# Mutating a minibinder against a Filimonas sigma factor

Our target was an RNA polymerase sigma-70 factor of the ECF subfamily, from Filimonas.

Target sequence: MEAILMQFREGKEEALKRIYSMFATNLLFTARGIVKNEQEAEDIVLDAFSKCWLKRECFETLYKIKCYLYVVIKHACFHYVDKLKTKASSHREIFYISEEADGFVLEHMIKAEMVERIHKEINLLPERARTMLNWLYVDGLSNTQIAQKMQIPVEHVRVNKSRALNQLRQALSGKLA

Starting binder sequence: MSRRLLREVLGEEYEEARREFREKLRLAKRYLPLFIDVYGLEDEISLEAVARIRDRDDAFEALSEIVRAVRRKRRRR

This is the structural model for those sequences.
């Protein structure tokens, strides 16, 4: 971790590639959610990394790089959206961005990380539990239908659902607490 | 650095991030009902409202509502 930051500060392109791999997916996810256009989101994220690279000696931690990148894409995304909606967009957007800067960054980090984390935690569940949750939430099957498909009592379906949800709750609570 | 040059420097990492981001978009929509149950948000967010949003492919709006609901519930603790 510290070695990657030192290499980045020294201008090593391999460190830029590693830092891109660490953050780009979630930055793309965030930008796409705002601008509703994949190519524009990709361009915004590339521009953000270009700016980050130019300032590479200024960052004390990887966390500060992450926060910087989110701030840059926020401003670029809202600028793009404003251009699409009105050509005479006013200083109201400037005040909004200024008042919500920390709140925006934190909220979007949380959203991007929630999807990543629940996917990881579901994949850590035993195959039987993972399959049952998919039937319940994706396919919309009733507990009775699931019990019939698995040839188990409905009580076992209820117990396994409760257990799986509690496991997910424990894994996710620290991120949002 | 220009976008073209930066893409060349990033190489495979650029393409991999694009693939991963598209998969994350797909998964965000799939997991909306699970988020509601995992965080106990039945009283904060209507499941019918989330189902309508999911059918219209607007996972980002639903995720924003989920984050706001989690923060409201956490403040009450």
């Amino acid at each position: 971790m510290e070695a990657i930051l030192m290499q980045f500060r020294e201008g090593k392109e391999e460190a830029l590639k590693r830092i891109y791999s660490m953050f780009a997916t979630n930055l793309l996810f965030t930008a796409r959610g705002i601008v509703k256009n994949e190519q524009e989101a990709e361009d915004i994220v590339l521009d953000a990394f270009s700016k980050c690279w130019l300032k590479r000696e200024c960052f004390e931690t990887l966390y500060k790089i992450k926060c910087y990148l989110y701030v840059v894409i926020k401003h670029a995304c809202f600028h793009y959206v404003d251009k699409l909606k009105t050509k005479a967009s006013s200083h109201r957007e400037i005040f909004y961005i200024s008042e919500e800067a920390d709140g925006f960054v934190l909220e979007h980090m949380i959203k991007a990380e929630m999807v990543e984390r629940i996917h990881k935690e579901i994949n850590l569940l035993p195959e039987r539990a993972r399959t049952m949750l998919n039937w319940l939430y994706v396919d919309g099957l009733s507990n009775t239908q699931i019990a019939q498909k698995m040839q188990i009592p409905v009580e076992h379906v209820r117990v396994n659902k409760s257990r799986a949800l509690n496991q997910l709750r424990q894994a996710l609570s620290g991120k949002l607490a | 650095m220009s976008r073209r040059l930066l893409r060349e420097v990033l190489g495979e990492e650029y393409e991999e991030a694009r693939r991963e981001f598209r998969e994350k978009l797909r998964l965000a929509k799939r997991y909306l009902p699970l988020f509601i149950d995992v965080y106990g948000l039945e009283d904060e967010i209507s499941l019918e409202a989330v189902a309508r949003i999911r059918d219209r492919d607007d996972a980002f709006e639903a995720l924003s509502e989920i984050v706001r609901a989690v923060r409201r519930k956490r403040r009450r603790r």

Every structure and binding outcome here was predicted by computer rather than measured.

## F to Y at position 21, Y to F at position 39

We began with two of the binder's aromatic rings. F21 lay against target L28, F29, R32 and E38, and Y39 against target M114, L172 and L176. Per the model, the exchange probably left recognition of the target intact.

The new tyrosine hydrogen-bonded to target E42, but binder Y14 lost its bond to that residue, perhaps an even trade. Position 39 kept its neighbours. The starting design remained our baseline, which only an improved variant would replace.

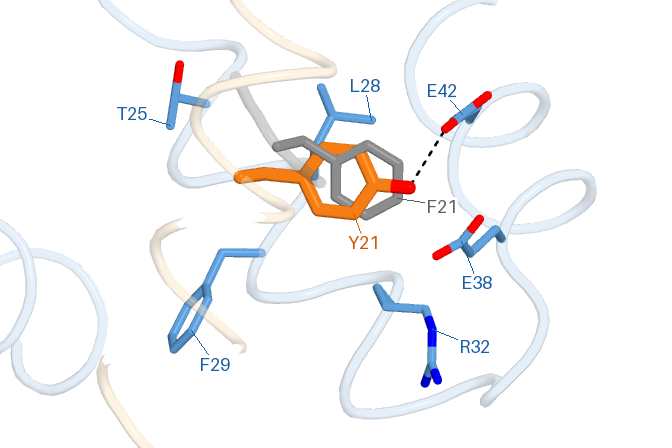
F to Y at position 21, with the old side chain gray, the new one orange, and target residues including F29, R32 and E42 blue. In every panel, a dashed line is a polar contact in that particular model; the text goes by what most predictions agree on, which may be fewer bonds.

## L to R at position 6, L to E at position 27

Here two binder leucines became charged. L6 had nestled against target L46, F49 and S50, while L27 touched target H119. Modelled in complex, this variant was seemingly a weaker binder.

The arginine retained only target L46, and binder M1 and R3 each lost a polar contact. The glutamate added a hydrogen bond to target H119, so disrupted packing around position 6 seemed the likelier cause.

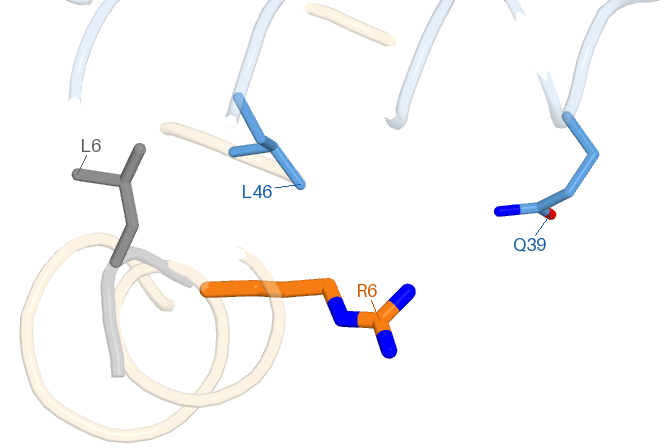
L to R at position 6 near target Q39 and L46, with the old binder overlaid on the new pose.

## R to F at position 7, R to T at position 18

Binder R7 leaned on target L46, and R18 formed a salt bridge with target E42. With both replaced, the binder was predicted to grip about as tightly as the baseline.

The phenylalanine found no lasting partner, and the threonine only grazed target L28 and E42. New packing elsewhere, on target L16 and Y20, may have compensated.

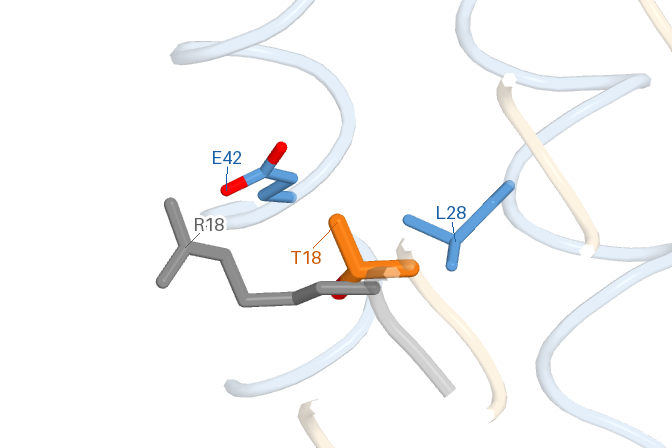
R to T at position 18, beside target L28 and E42.

## L to M at position 34, R to I at position 74

Binder L34 sat among target I118, I122 and Y137, while R74 touched target L176 and hydrogen-bonded to its backbone. Swapping in methionine and isoleucine left predicted binding much like the baseline's.

Both newcomers kept the old packing partners, which was apparently enough even without the hydrogen bond.

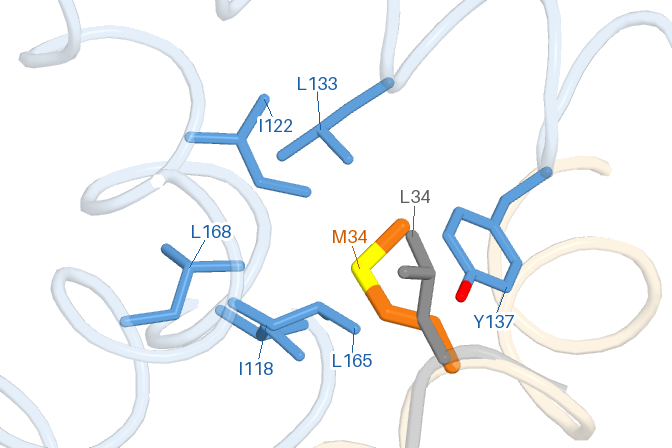
L to M at position 34, among target residues including I118, I122 and Y137.

## V to L at position 9, Y to F at position 39

Binder V9 touched target E13, and Y39, as we saw, met target M114, L172 and L176. According to the model, these mutations probably preserved recognition.

The leucine still reached target E13, while the phenylalanine let go of target M114. Salt bridges appeared elsewhere, to target K36 and K161, without any evident net benefit.

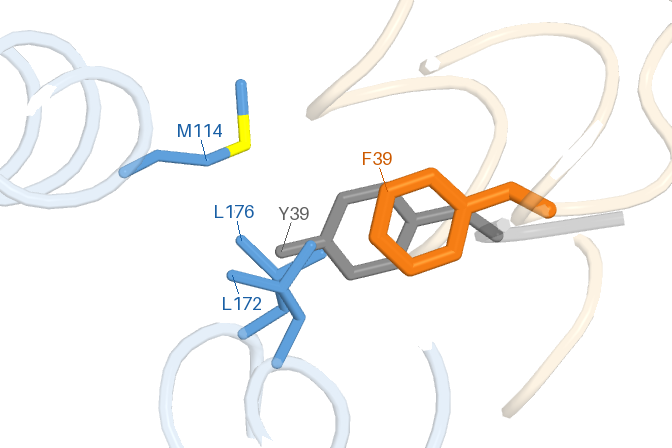
Y to F at position 39, with target M114, L172 and L176.

## R to K at position 68, R to W at position 74

On the binder's last helix, R68 paired with target E107 and R74 held target L176. The modelled variant seemed no different as a binder.

The lysine made no stable contact, and the tryptophan rested on target L176 without a hydrogen bond. Neither arginine's polar contact looked essential.

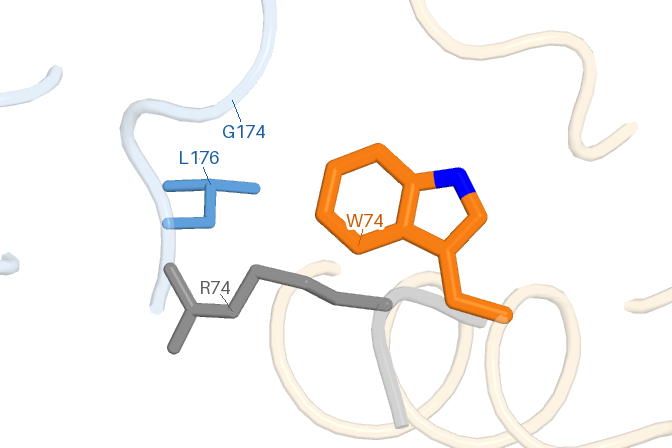
R to W at position 74 near target G174 and L176, with the old binder overlaid on the new pose.

## R to L at position 3, E to D at position 13

Binder R3 bridged to target D43 and D47 and touched target L46, while binder E13 lay against target K17. Once both were mutated, the expected grip was about as tight as before.

The leucine packed against target L46 and D47, and the aspartate still reached target K17. Two salt bridges had gone, suggesting that packing mattered more here than charge.

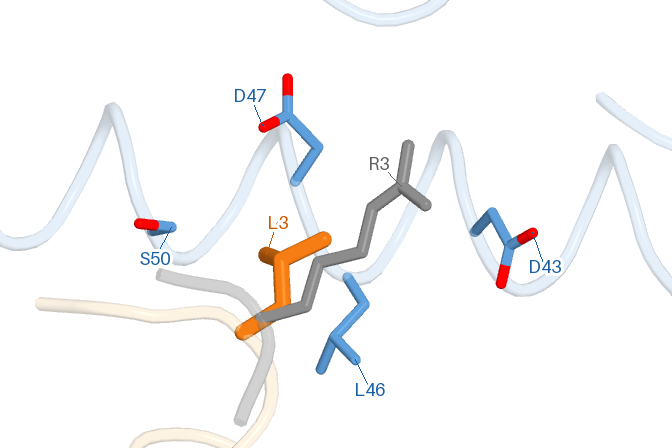
R to L at position 3, facing target D43, L46, D47 and S50.

## V to E at position 38, S to R at position 64

Binder V38 packed against target L168 and R169, its backbone hydrogen-bonded to the latter. The small binder S64 bonded to target K111. With glutamate and arginine swapped in, the design ended up a weaker binder in the prediction.

The glutamate formed a salt bridge with target R169, but the old packing vanished, as did the backbone bonds from binder positions 37 and 38. The arginine merely brushed target G33, I34 and K36, and the binder shifted on the target. Either charge at a packing site or bulk at a small one could have been responsible.

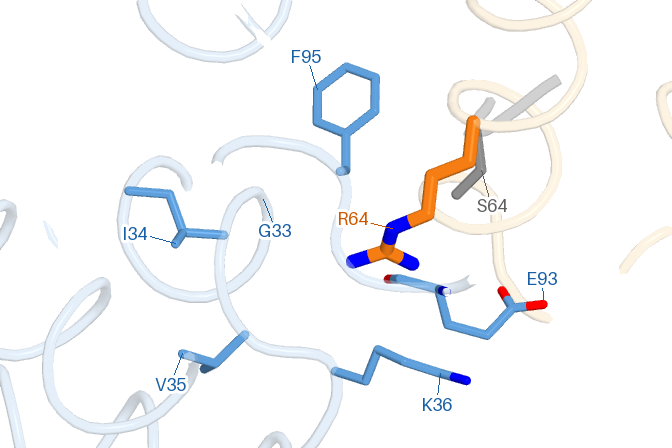
S to R at position 64 near target G33, I34 and K36, with the old binder overlaid on the new pose.

## K to V at position 24, L to I at position 34

Binder K24 did two jobs, packing against target F29 and V115 while hydrogen-bonding to target N26 and the backbone of A112. Binder L34 touched target I118, I122 and Y137. Per the model, this pair probably impaired recognition.

Valine kept the packing but could make neither bond, and isoleucine held only target Y137. The lost bonds were a plausible cause, although isoleucine, branched close to the backbone, may also have fitted poorly.

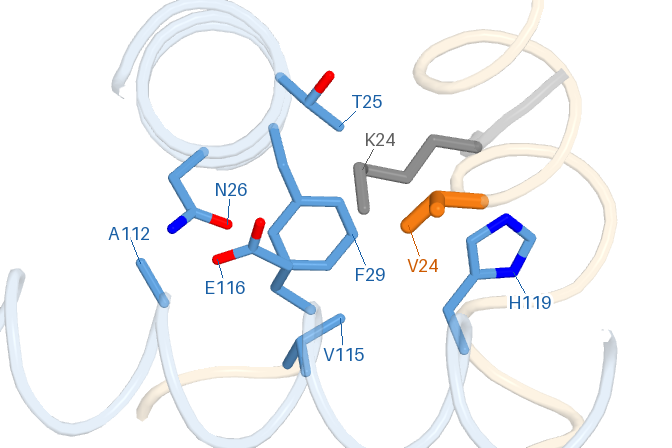
K to V at position 24, among target residues including N26, F29, A112 and V115.

## L to Y at position 47, F to D at position 60

Binder L47, on the third helix, had no persistent target contact, while F60, on the fourth, covered target F29, R32 and G33. In the modelled complex, this variant was seemingly a stronger binder.

The aspartate formed salt bridges with target K36 and K111 and a hydrogen bond with target H108. The tyrosine stayed out of the interface. Charge pairing may have helped, but so might an indirect effect of the tyrosine. Both mutations entered the baseline.

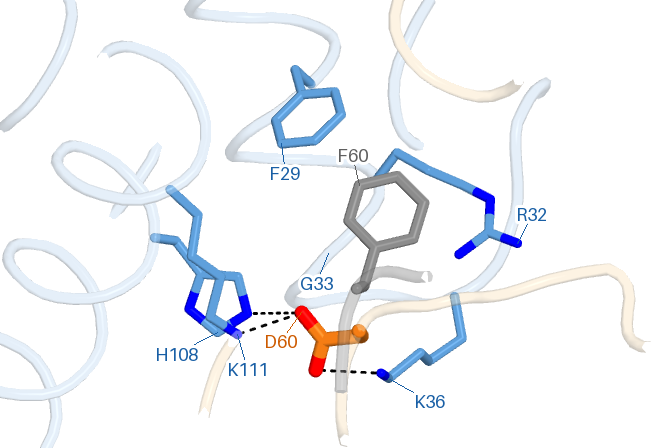
F to D at position 60, with target residues including F29, K36, H108 and K111.

## E to R at position 20, R to K at position 30

Binder E20 hydrogen-bonded to target T25, and R30 to the backbone of target V138. With these mutations made, the computed grip roughly matched the new baseline's.

Lysine reproduced the backbone bond. Arginine still touched target T25 without bonding to it, so that bond appeared dispensable.

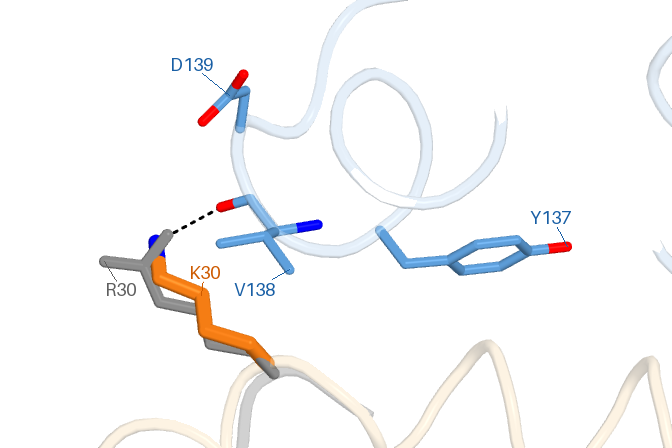
R to K at position 30, beside target Y137, V138 and D139.

## L to W at position 10, A to S at position 17

Binder L10 rested on target L16, K17 and Y20, and binder A17 shared that tyrosine. Putting in tryptophan and serine left predicted binding about where it was.

The tryptophan, for all its size, reached no additional residues. The serine hydrogen-bonded to target Y20, but contacts lost along the binder's first helix may have offset the gains.

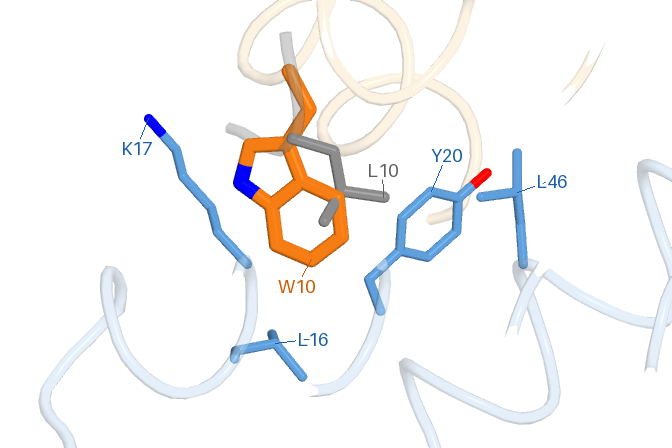
L to W at position 10, with target L16, K17, Y20 and L46.

## L to A at position 34, D to K at position 37

In this baseline, binder L34 touched target I118, Y137 and L168, and the contacts of binder D37 included bonds to target Y137 and K161. The model suggested that recognition probably survived both mutations.

Alanine kept only target Y137. Lysine lost both side-chain bonds but retained packing on target L165 and the backbone bond to target R169. The contacts did not explain why these losses cost so little.

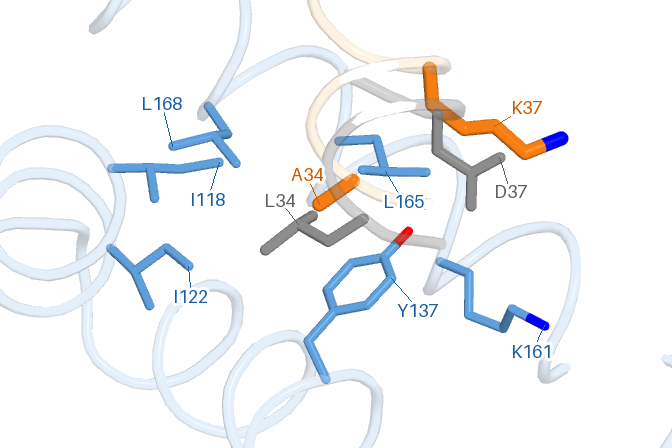
L to A at position 34 and D to K at position 37, near target I118, Y137, K161 and L165.

## L to F at position 10, F to L at position 21

Here the binder gained one ring and lost another. L10 had touched target L16, K17 and Y20, and F21 target L28, F29, R32 and E38. Modelled with the target, the variant appeared to bind more strongly.

The new phenylalanine kept all three partners and added target L46 and F49, while the new leucine retained only target L28 and F29. The wider hydrophobic contact at position 10 was the likelier source of the gain, though it was never tested alone. Both mutations were carried forward.

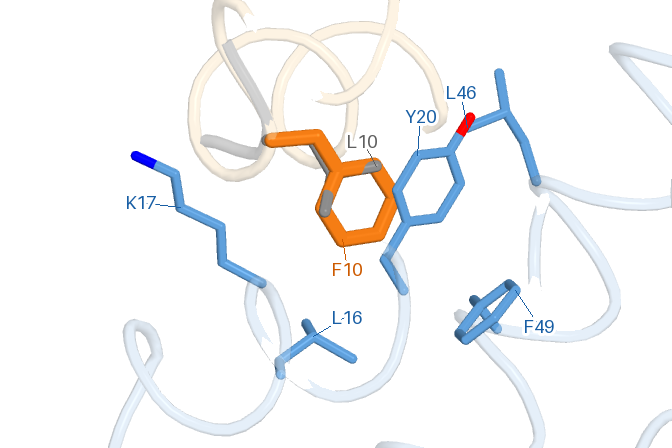
L to F at position 10, among target L16, K17, Y20, L46 and F49.

## L to R at position 6, Y to F at position 39

Binder L6 now lay against target L46 and S50, while Y39 only skimmed target M114 and L172. Once mutated, the binder was expected to grip more loosely than the baseline.

The arginine bonded to target D47 and S50, but the leucine's packing disappeared and binder M1 lost its hold on target L16, S50 and W53. The phenylalanine packed against target M114, I118 and L176. It had been tolerated twice, whereas both variants with this arginine fared worse, which pointed to position 6.

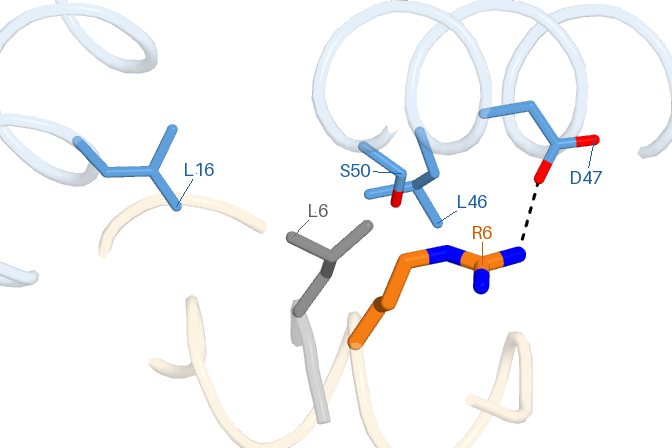
L to R at position 6, with target L16, L46, D47 and S50.

## R to K at position 30, V to L at position 70

Binder R30 touched target V138, and V70 had no consistent partner in this baseline. With lysine and leucine swapped in, modelled binding ended up much the same.

The lysine hydrogen-bonded to the backbone of target V138, and the leucine found nothing lasting to hold. These conservative mutations probably altered too little to matter.

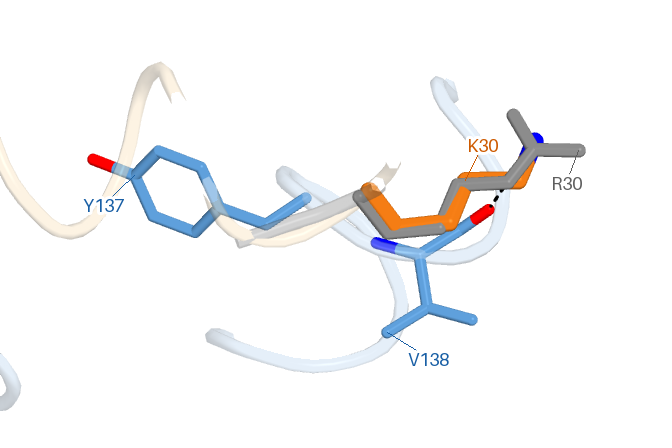
R to K at position 30, next to target Y137 and V138.

## D to E at position 58, D to F at position 60

Binder D58 formed a salt bridge with target K36, while D60 paired with target K111 and touched target G33. Per the model, mutating both probably enhanced recognition.

The glutamate had no steady partner, but the restored phenylalanine spread across target F29, T30, G33, H108 and K111. Binder D57 also gained a salt bridge with target R32.

Notice that removing this ring and restoring it each accompanied a predicted gain. It touched more of the target on its return, so its value may have depended on the other mutations, or those may have supplied the gains. This variant became the baseline.

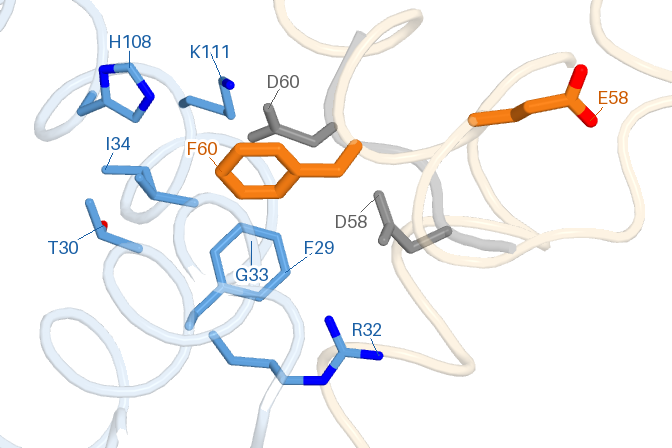
D to F at position 60 and D to E at position 58, with target residues including F29, G33, H108 and K111.

## F to Y at position 10, R to T at position 56

Binder F10 sat among target L16, K17, Y20, L46 and F49, and binder R56 lay near the like charge of target R32. This variant, as modelled, seemed a weaker binder.

The threonine removed that repulsion and packed against target R32, but the tyrosine made only glancing contact with target L16 and K17. Its hydroxyl was probably unwelcome in a largely hydrophobic site. Neither mutation was kept.

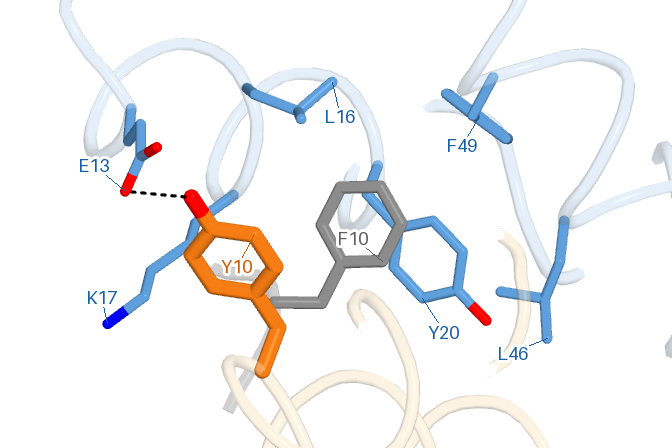
F to Y at position 10, with target residues including L16, K17, Y20, L46 and F49.

## What this target wants from a binder

The best design overall was this one: MSRRLLREVFGEEYEEARRELREKLRLAKRYLPLFIDVYGLEDEISYEAVARIRDRDEAFEALSEIVRAVRRKRRRR

It carried L to F at position 10, F to L at position 21, L to Y at position 47 and D to E at position 58, with position 60 back at phenylalanine. It was predicted to bind far better than the starting design, through a confidently modelled interface.

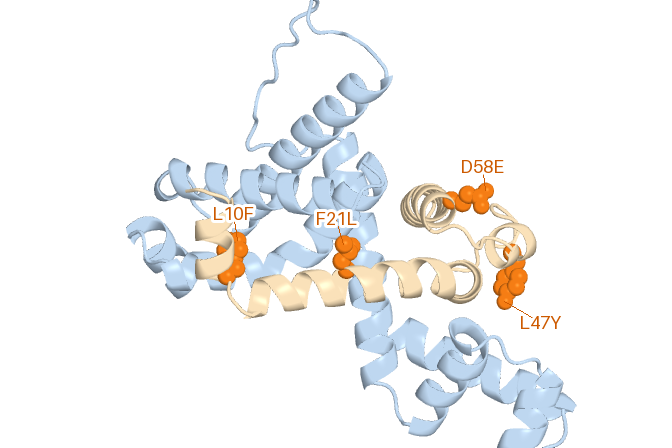
The final complex, with the target pale blue, the binder pale orange and side chains that differ from the start as orange spheres.

The predictions favored hydrophobic packing along three binder helices. On the first, that meant leucine at position 6 and phenylalanine at 10, by target L46. On the second, leucine sufficed at 21, while Y31, F35 and V38 covered the target surface around I118 and L168, although Y31 and F35 were never varied. On the fourth, phenylalanine at 60 suited the final context, lying between target F29 and K111.

Among polar contacts, the predictions favored keeping binder K24, with its combined packing and hydrogen bonds, and the backbone bonds from positions 37 and 38 to target R169. Salt bridges from binder positions 3, 18, 37 and 68 appeared replaceable.

The mutations to avoid, on these predictions, were arginine at 6, tyrosine at 10, valine at 24 together with isoleucine at 34, and glutamate at 38 together with arginine at 64. Because every variant carried two mutations, each single-position preference remained an inference.